A nanobody against a bacterial Fic/DOC family protein

The target was a bacterial protein of the Fic/DOC family, or possibly one domain of it. The site combined helices and loops, with aromatic side chains, exposed backbone and charges of both signs.

The target sequence was: MNHFRAFDFILQNYAQSLNEKIIKHLHKILKTNTTDADLDWFNVGEYKALANTIGDKENSPPDKVTSDMEKLIDDYLMLSKYDFHTLLKFHVDFEAIHPFQDGNGRVGRLLLFKECLNHGIIPFIIDNDHKQFYSRGLREIYRESGYLTDTCLSAQDKYTAYCKHFVKDFR

The binder, a nanobody, started as: EVQLVESGGGQVETGGSLRLSCQASGSNFEDYLMAWFRQRPGKEREFVATIDDDEGTITYGSSVKGRFTISRDNAKSTVYLQMNSLKPEDTAVYYCYARGGYSSSWGQGTQVTVSS

All structures and binding effects here were predicted, not measured, and may be mistaken. Numbering ran sequentially along each chain, without an antibody scheme. Each variant was compared with the template, the best design up to that point, and only a replacement that improved on it was carried forward.

We began in the binder's CDR2 loop with threonine 57 to serine, and computed binding went down. Serine kept the hydrogen bond and packing with the target's His98 but lost the contact with Asn52, while the binder's Glu55 lost its salt bridge to target Arg109. Serine is threonine without the methyl group, so that methyl probably helped fill the space.

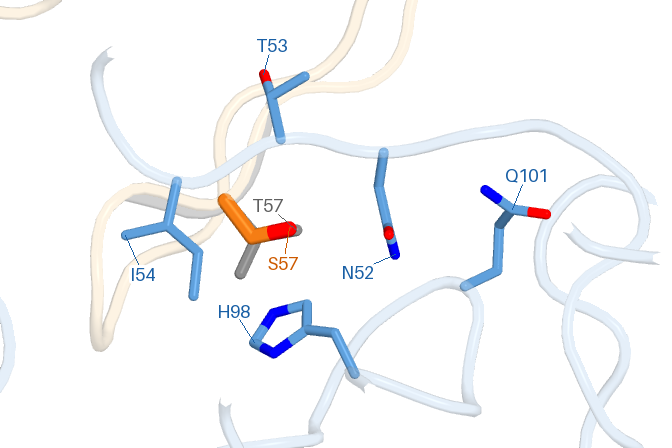
Threonine 57 to serine, with the old side chain gray, the new one orange, and target residues including Asn52 and His98 blue. Each close-up shows one of several predicted models, with close polar atoms joined by dashes; the discussion ignores those that don't recur across predictions.

Changing aspartate 52 to arginine, also in CDR2, was predicted to weaken binding greatly. The aspartate had only grazed the target's Gly103. The variant could not be placed on the target with confidence, so there were no new contacts to explain the result.

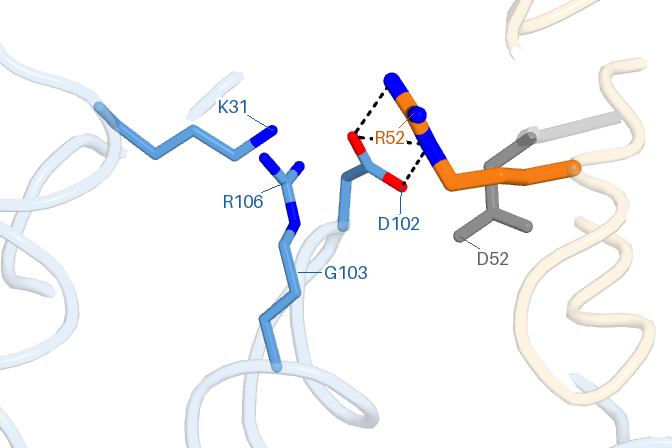
Aspartate 52 to arginine, with target Lys31, Asp102, Gly103 and Arg106.

In CDR3, serine 103 to glutamine left computed binding about the same. Both side chains merely brushed the target's Thr35, as one might expect at the rim of an interface. The binder's Phe37 and Asp54 lost some contact elsewhere, at no evident cost. The template kept its serine.

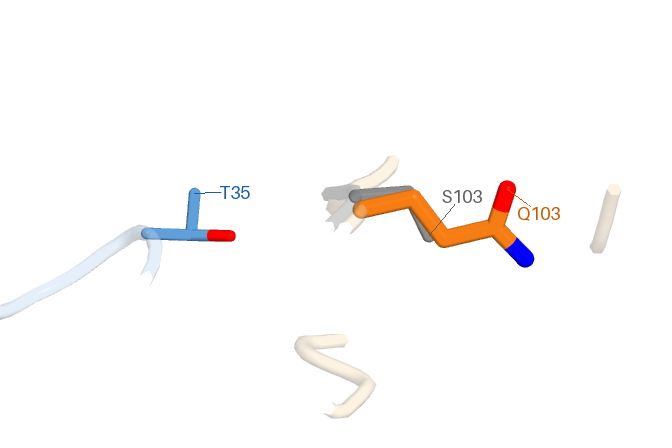
Serine 103 to glutamine, beside target Thr35.

Aspartate 54 to leucine, in CDR2, came out far behind in the prediction. The aspartate had formed salt bridges with the target's Arg109 and Lys131 and a hydrogen bond to the backbone of Arg106. Leucine instead lay against target Lys131 and Tyr134, its backbone bonding to Ser135. Hydrophobic contact was apparently a poor exchange for a negative charge in so basic a patch.

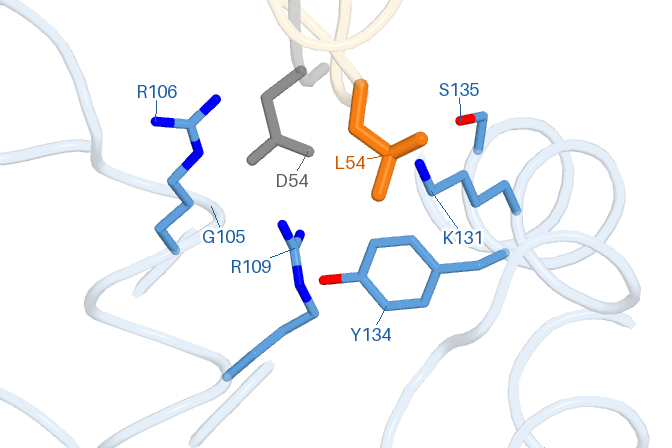
Aspartate 54 to leucine, among target Arg106, Arg109, Lys131 and Tyr134.

Threonine 57 to leucine was expected to reduce affinity sharply. Threonine had rested against the target's Asn52 and His98, whereas the variant gave no reliable model of the complex. Leucine is larger and lacks a hydroxyl, so crowding and loss of the hydrogen bond to His98 were both plausible causes.

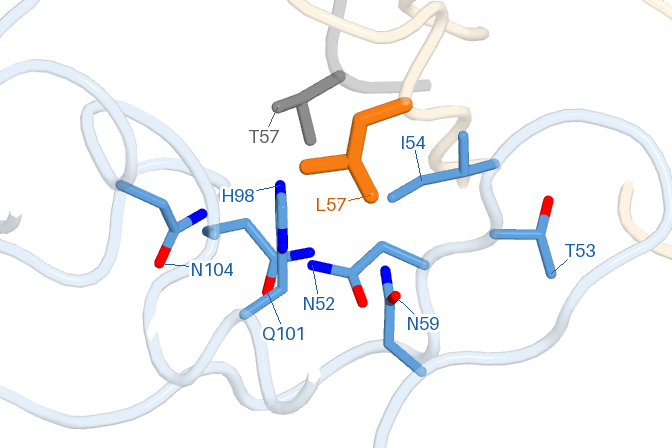
Threonine 57 to leucine, with target Asn52, His98 and Gln101.

Further along CDR2, threonine 59 to glycine was inferior by the score. Threonine had touched the target's Trp41 and Leu50 and hydrogen-bonded to Gln101. Glycine, having no side chain, made only faint contact with target Ala51 and Asn52. This spot seemed to suit a residue with both a nonpolar face and a polar group.

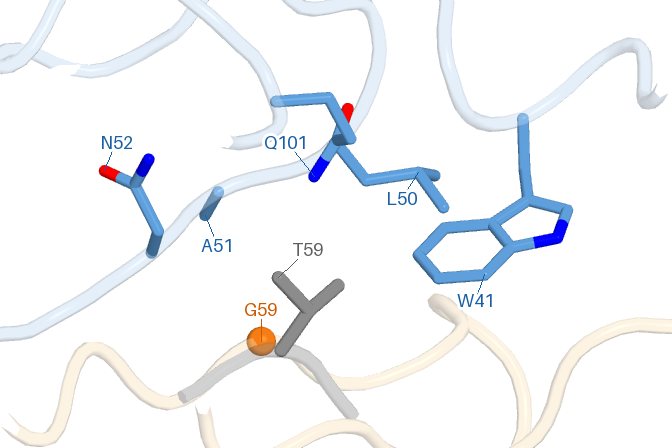
Threonine 59 to glycine, with target Trp41, Leu50 and Gln101.

At the base of CDR3, tyrosine 97 to serine was predicted to strengthen binding, and this variant became the template. Tyrosine had only skimmed the target's Thr35 and Asp38, and serine made no lasting contact at all. Nearby, the binder's Arg99 gained a hydrogen bond to the backbone of target Thr35 and escaped the like charge of Lys31, though it gave up its salt bridge to Asp36. The binder's Asp52 came up against target Asp102, another acid, and its Glu55 lost the bridge to target Arg109. Removing the ring may have let the loop settle differently, but these mixed changes offered no clear explanation.

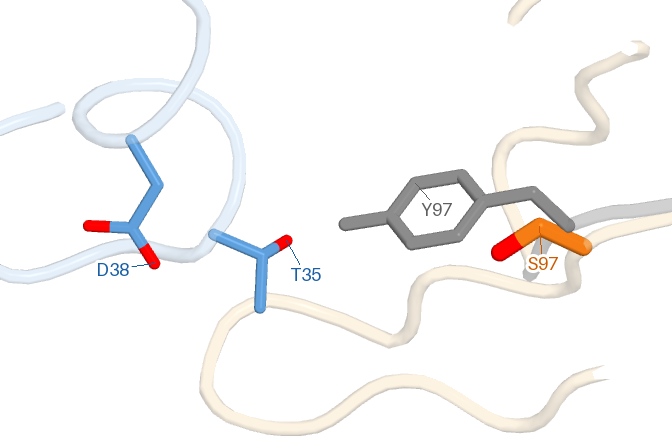
Tyrosine 97 to serine, with target Thr35 and Asp38.

On that new template, isoleucine 58 to aspartate in CDR2 sent computed binding down steeply. The backbone hydrogen bond to the target's Thr53 survived, and aspartate even added packing and further hydrogen bonding there. The contacts therefore did not account for the loss. One possibility was the cost of drawing a charge out of water without an opposite charge to meet it.

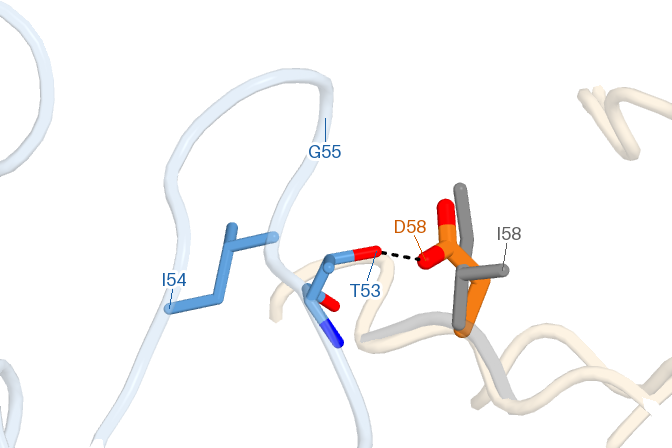
Isoleucine 58 to aspartate, alongside target Thr53, Ile54 and Gly55.

Isoleucine 58 to leucine came out behind in the prediction. Both residues made the same backbone bond to target Thr53, although the binder's Asp52 no longer pressed against target Asp102. Isoleucine branches close to the backbone and favors an extended strand, which might explain why neither leucine nor aspartate matched it.

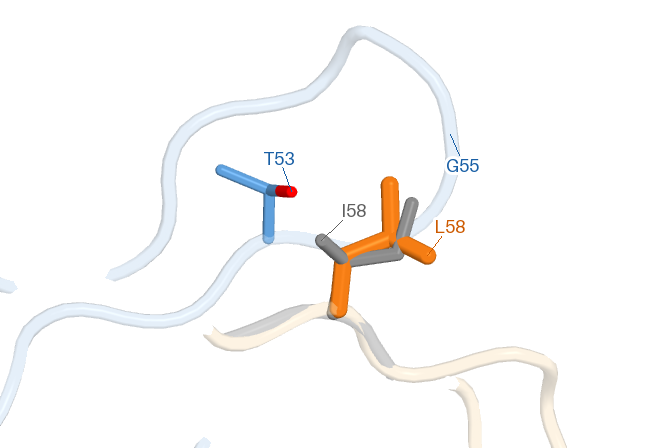
Isoleucine 58 to leucine, alongside target Thr53 and Gly55.

Threonine 57 to aspartate was far inferior by the score, and no trustworthy bound arrangement emerged. Aspartate is close to threonine in size, so bulk alone seemed an unlikely cause. The space by the target's Asn52 and His98 probably accommodated a neutral hydroxyl more easily than a carboxylate.

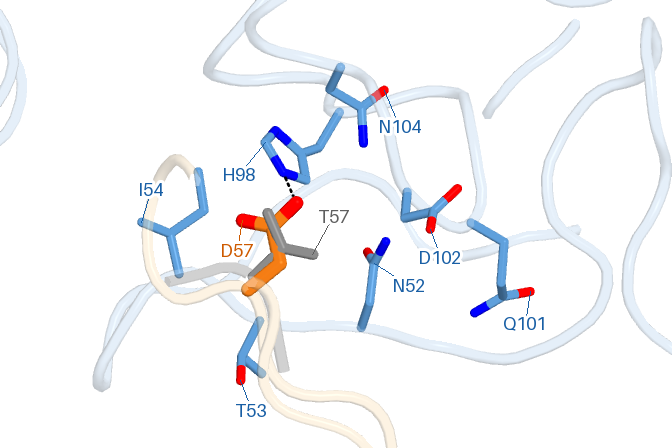
Threonine 57 to aspartate, with target Asn52, His98 and Asp102.

Next door in CDR2, glycine 56 to isoleucine was predicted to weaken binding severely. Glycine had lightly touched the target loop from Thr53 to Gly55. Isoleucine reached target Ser135 and Leu138 instead, and among other shifts the binder's Thr59 came away from target Trp41. Glycine permits turns that other residues resist, so the new packing may have come at the price of a distorted CDR2.

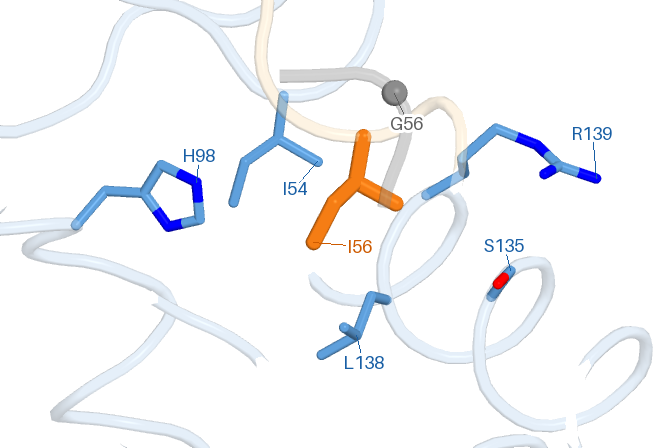
Glycine 56 to isoleucine, with target Ile54, Ser135 and Leu138.

With threonine 57 to arginine, computed binding went down a long way. The complex was too uncertain to read contacts from, but a long, charged side chain presumably could not fit where threonine had met the target's Asn52 and His98. Among serine, leucine, aspartate and arginine, the small residue that kept a hydroxyl had cost the least.

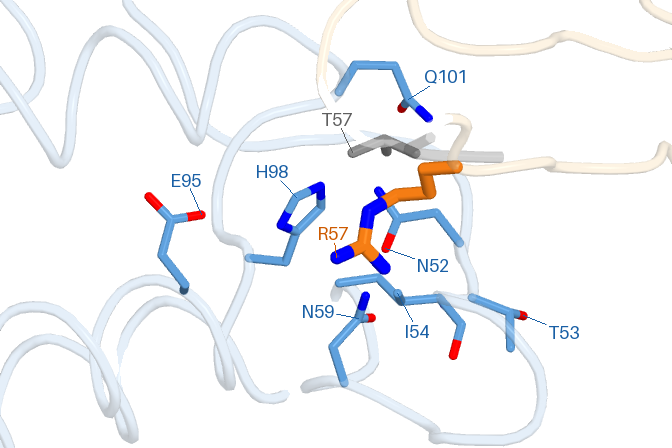
Threonine 57 to arginine, with target Asn52, Glu95 and His98.

Aspartate 54 to glutamate was expected to reduce affinity greatly. Aspartate had bridged the target's Arg109 and Lys131, whereas glutamate paired with Arg109 and Arg106, and the binder's Asp53 lost its own salt bridge to that Arg106. The longer side chain seemed to abandon one partner and take its neighbor's. Taken with the leucine variant, this suggested that both charge and reach mattered.

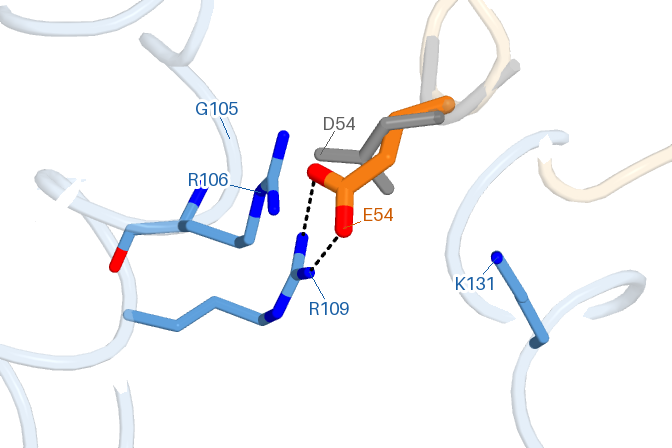
Aspartate 54 to glutamate, among target Arg106, Arg109 and Lys131.

In CDR1, leucine 33 to asparagine came out ahead in the prediction and joined Ser97 in the template. Leucine had made only glancing contact with the target's Asp36 and Asp102, while asparagine formed a hydrogen bond to Asp102. A neutral hydrogen-bond donor probably suited this acidic surface better than a hydrocarbon did.

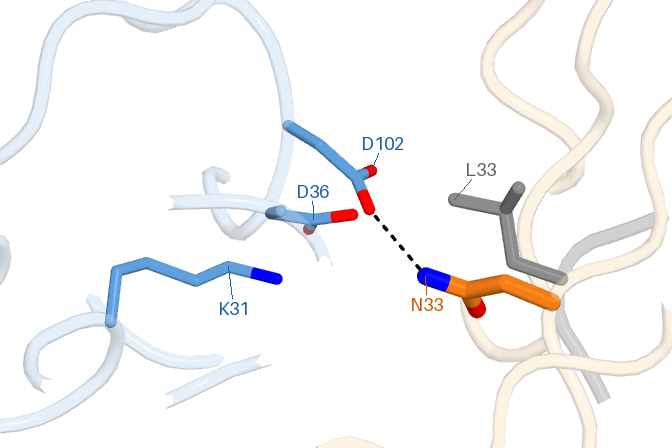
Leucine 33 to asparagine, with target Lys31, Asp36 and Asp102.

Glycine 101 to threonine, in CDR3, was expected to enhance affinity and was carried forward. Threonine kept glycine's backbone hydrogen bond to the target's Thr35 and added packing against Thr34. The backbone of the binder's Gly100 also bonded to target Thr35, although its neighbor Tyr102 lost packing against target Asn2. The added side chain may have both filled space and steadied the loop.

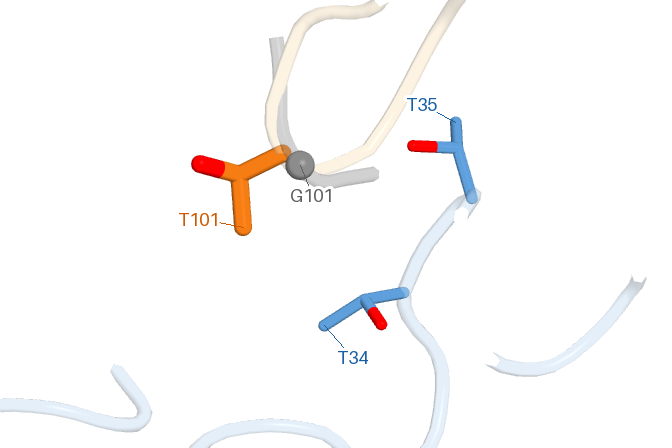
Glycine 101 to threonine, beside target Thr34 and Thr35.

On this template, aspartate 52 to arginine came out far behind in the prediction, as it had on the starting design. Aspartate had sat against the like-charged target Asp102, and arginine made salt bridges to both Asp102 and Asp36. But it also approached the target's positive Lys31. Meanwhile the binder's Asn33 lost its hydrogen bond to target Asp102, and its Asp53 and Asp54 lost contacts with target Arg106. The new salt bridges apparently could not repay the disruption around them.

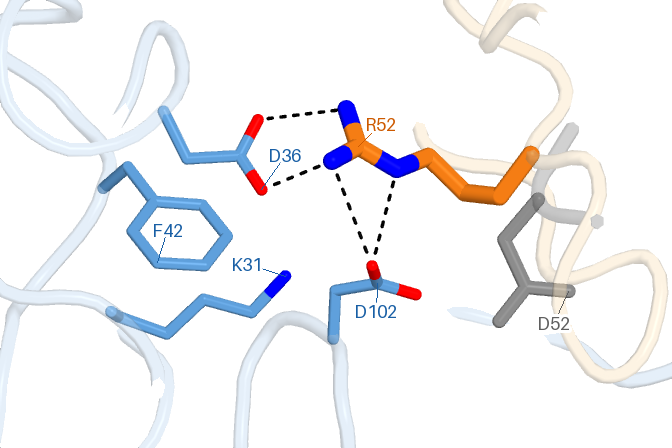
Aspartate 52 to arginine, with target Lys31, Asp36, Phe42 and Asp102.

The best design overall thus combined tyrosine 97 to serine, leucine 33 to asparagine and glycine 101 to threonine. It was far superior to the start by the score, and its interface was predicted with confidence.

Its sequence was: EVQLVESGGGQVETGGSLRLSCQASGSNFEDYNMAWFRQRPGKEREFVATIDDDEGTITYGSSVKGRFTISRDNAKSTVYLQMNSLKPEDTAVYYCSARGTYSSSWGQGTQVTVSS

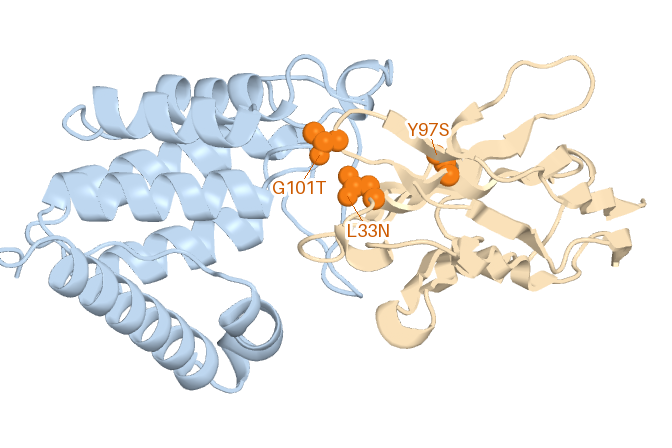
The whole final complex, with the target pale blue, the binder pale orange, and side chains that differ from the start as orange spheres.

So what did this target want from a binder? In CDR2, the predictions favored a short acid at 54 facing the target's Arg109 and Lys131, leaving Arg106 to the binder's Asp53. They favored glycine at 56, isoleucine at 58 pairing its backbone with target Thr53, and threonines at 57 and 59, where a small side chain could both pack and hydrogen-bond. The framework's Phe37 and Phe47 covered target Leu39 and Trp41, though neither was varied.

In CDR1 and CDR3, the predictions favored modest, neutral polar residues: a donor at 33 for the target's Asp102, serine in place of the ring at 97, and threonine at 101 against target Thr34. Binder residues 99 to 101 held target Thr35 through hydrogen bonds, and in the final model Arg99 again bridged to target Asp36. The choices to avoid, by these predictions, were arginine at 52, a longer or uncharged residue at 54, bulk at 56, bulk or charge at 57, an acid at 58, and trimming either CDR2 threonine. Even an attractive new contact tended to lower computed binding when it displaced those of its neighbors in CDR2.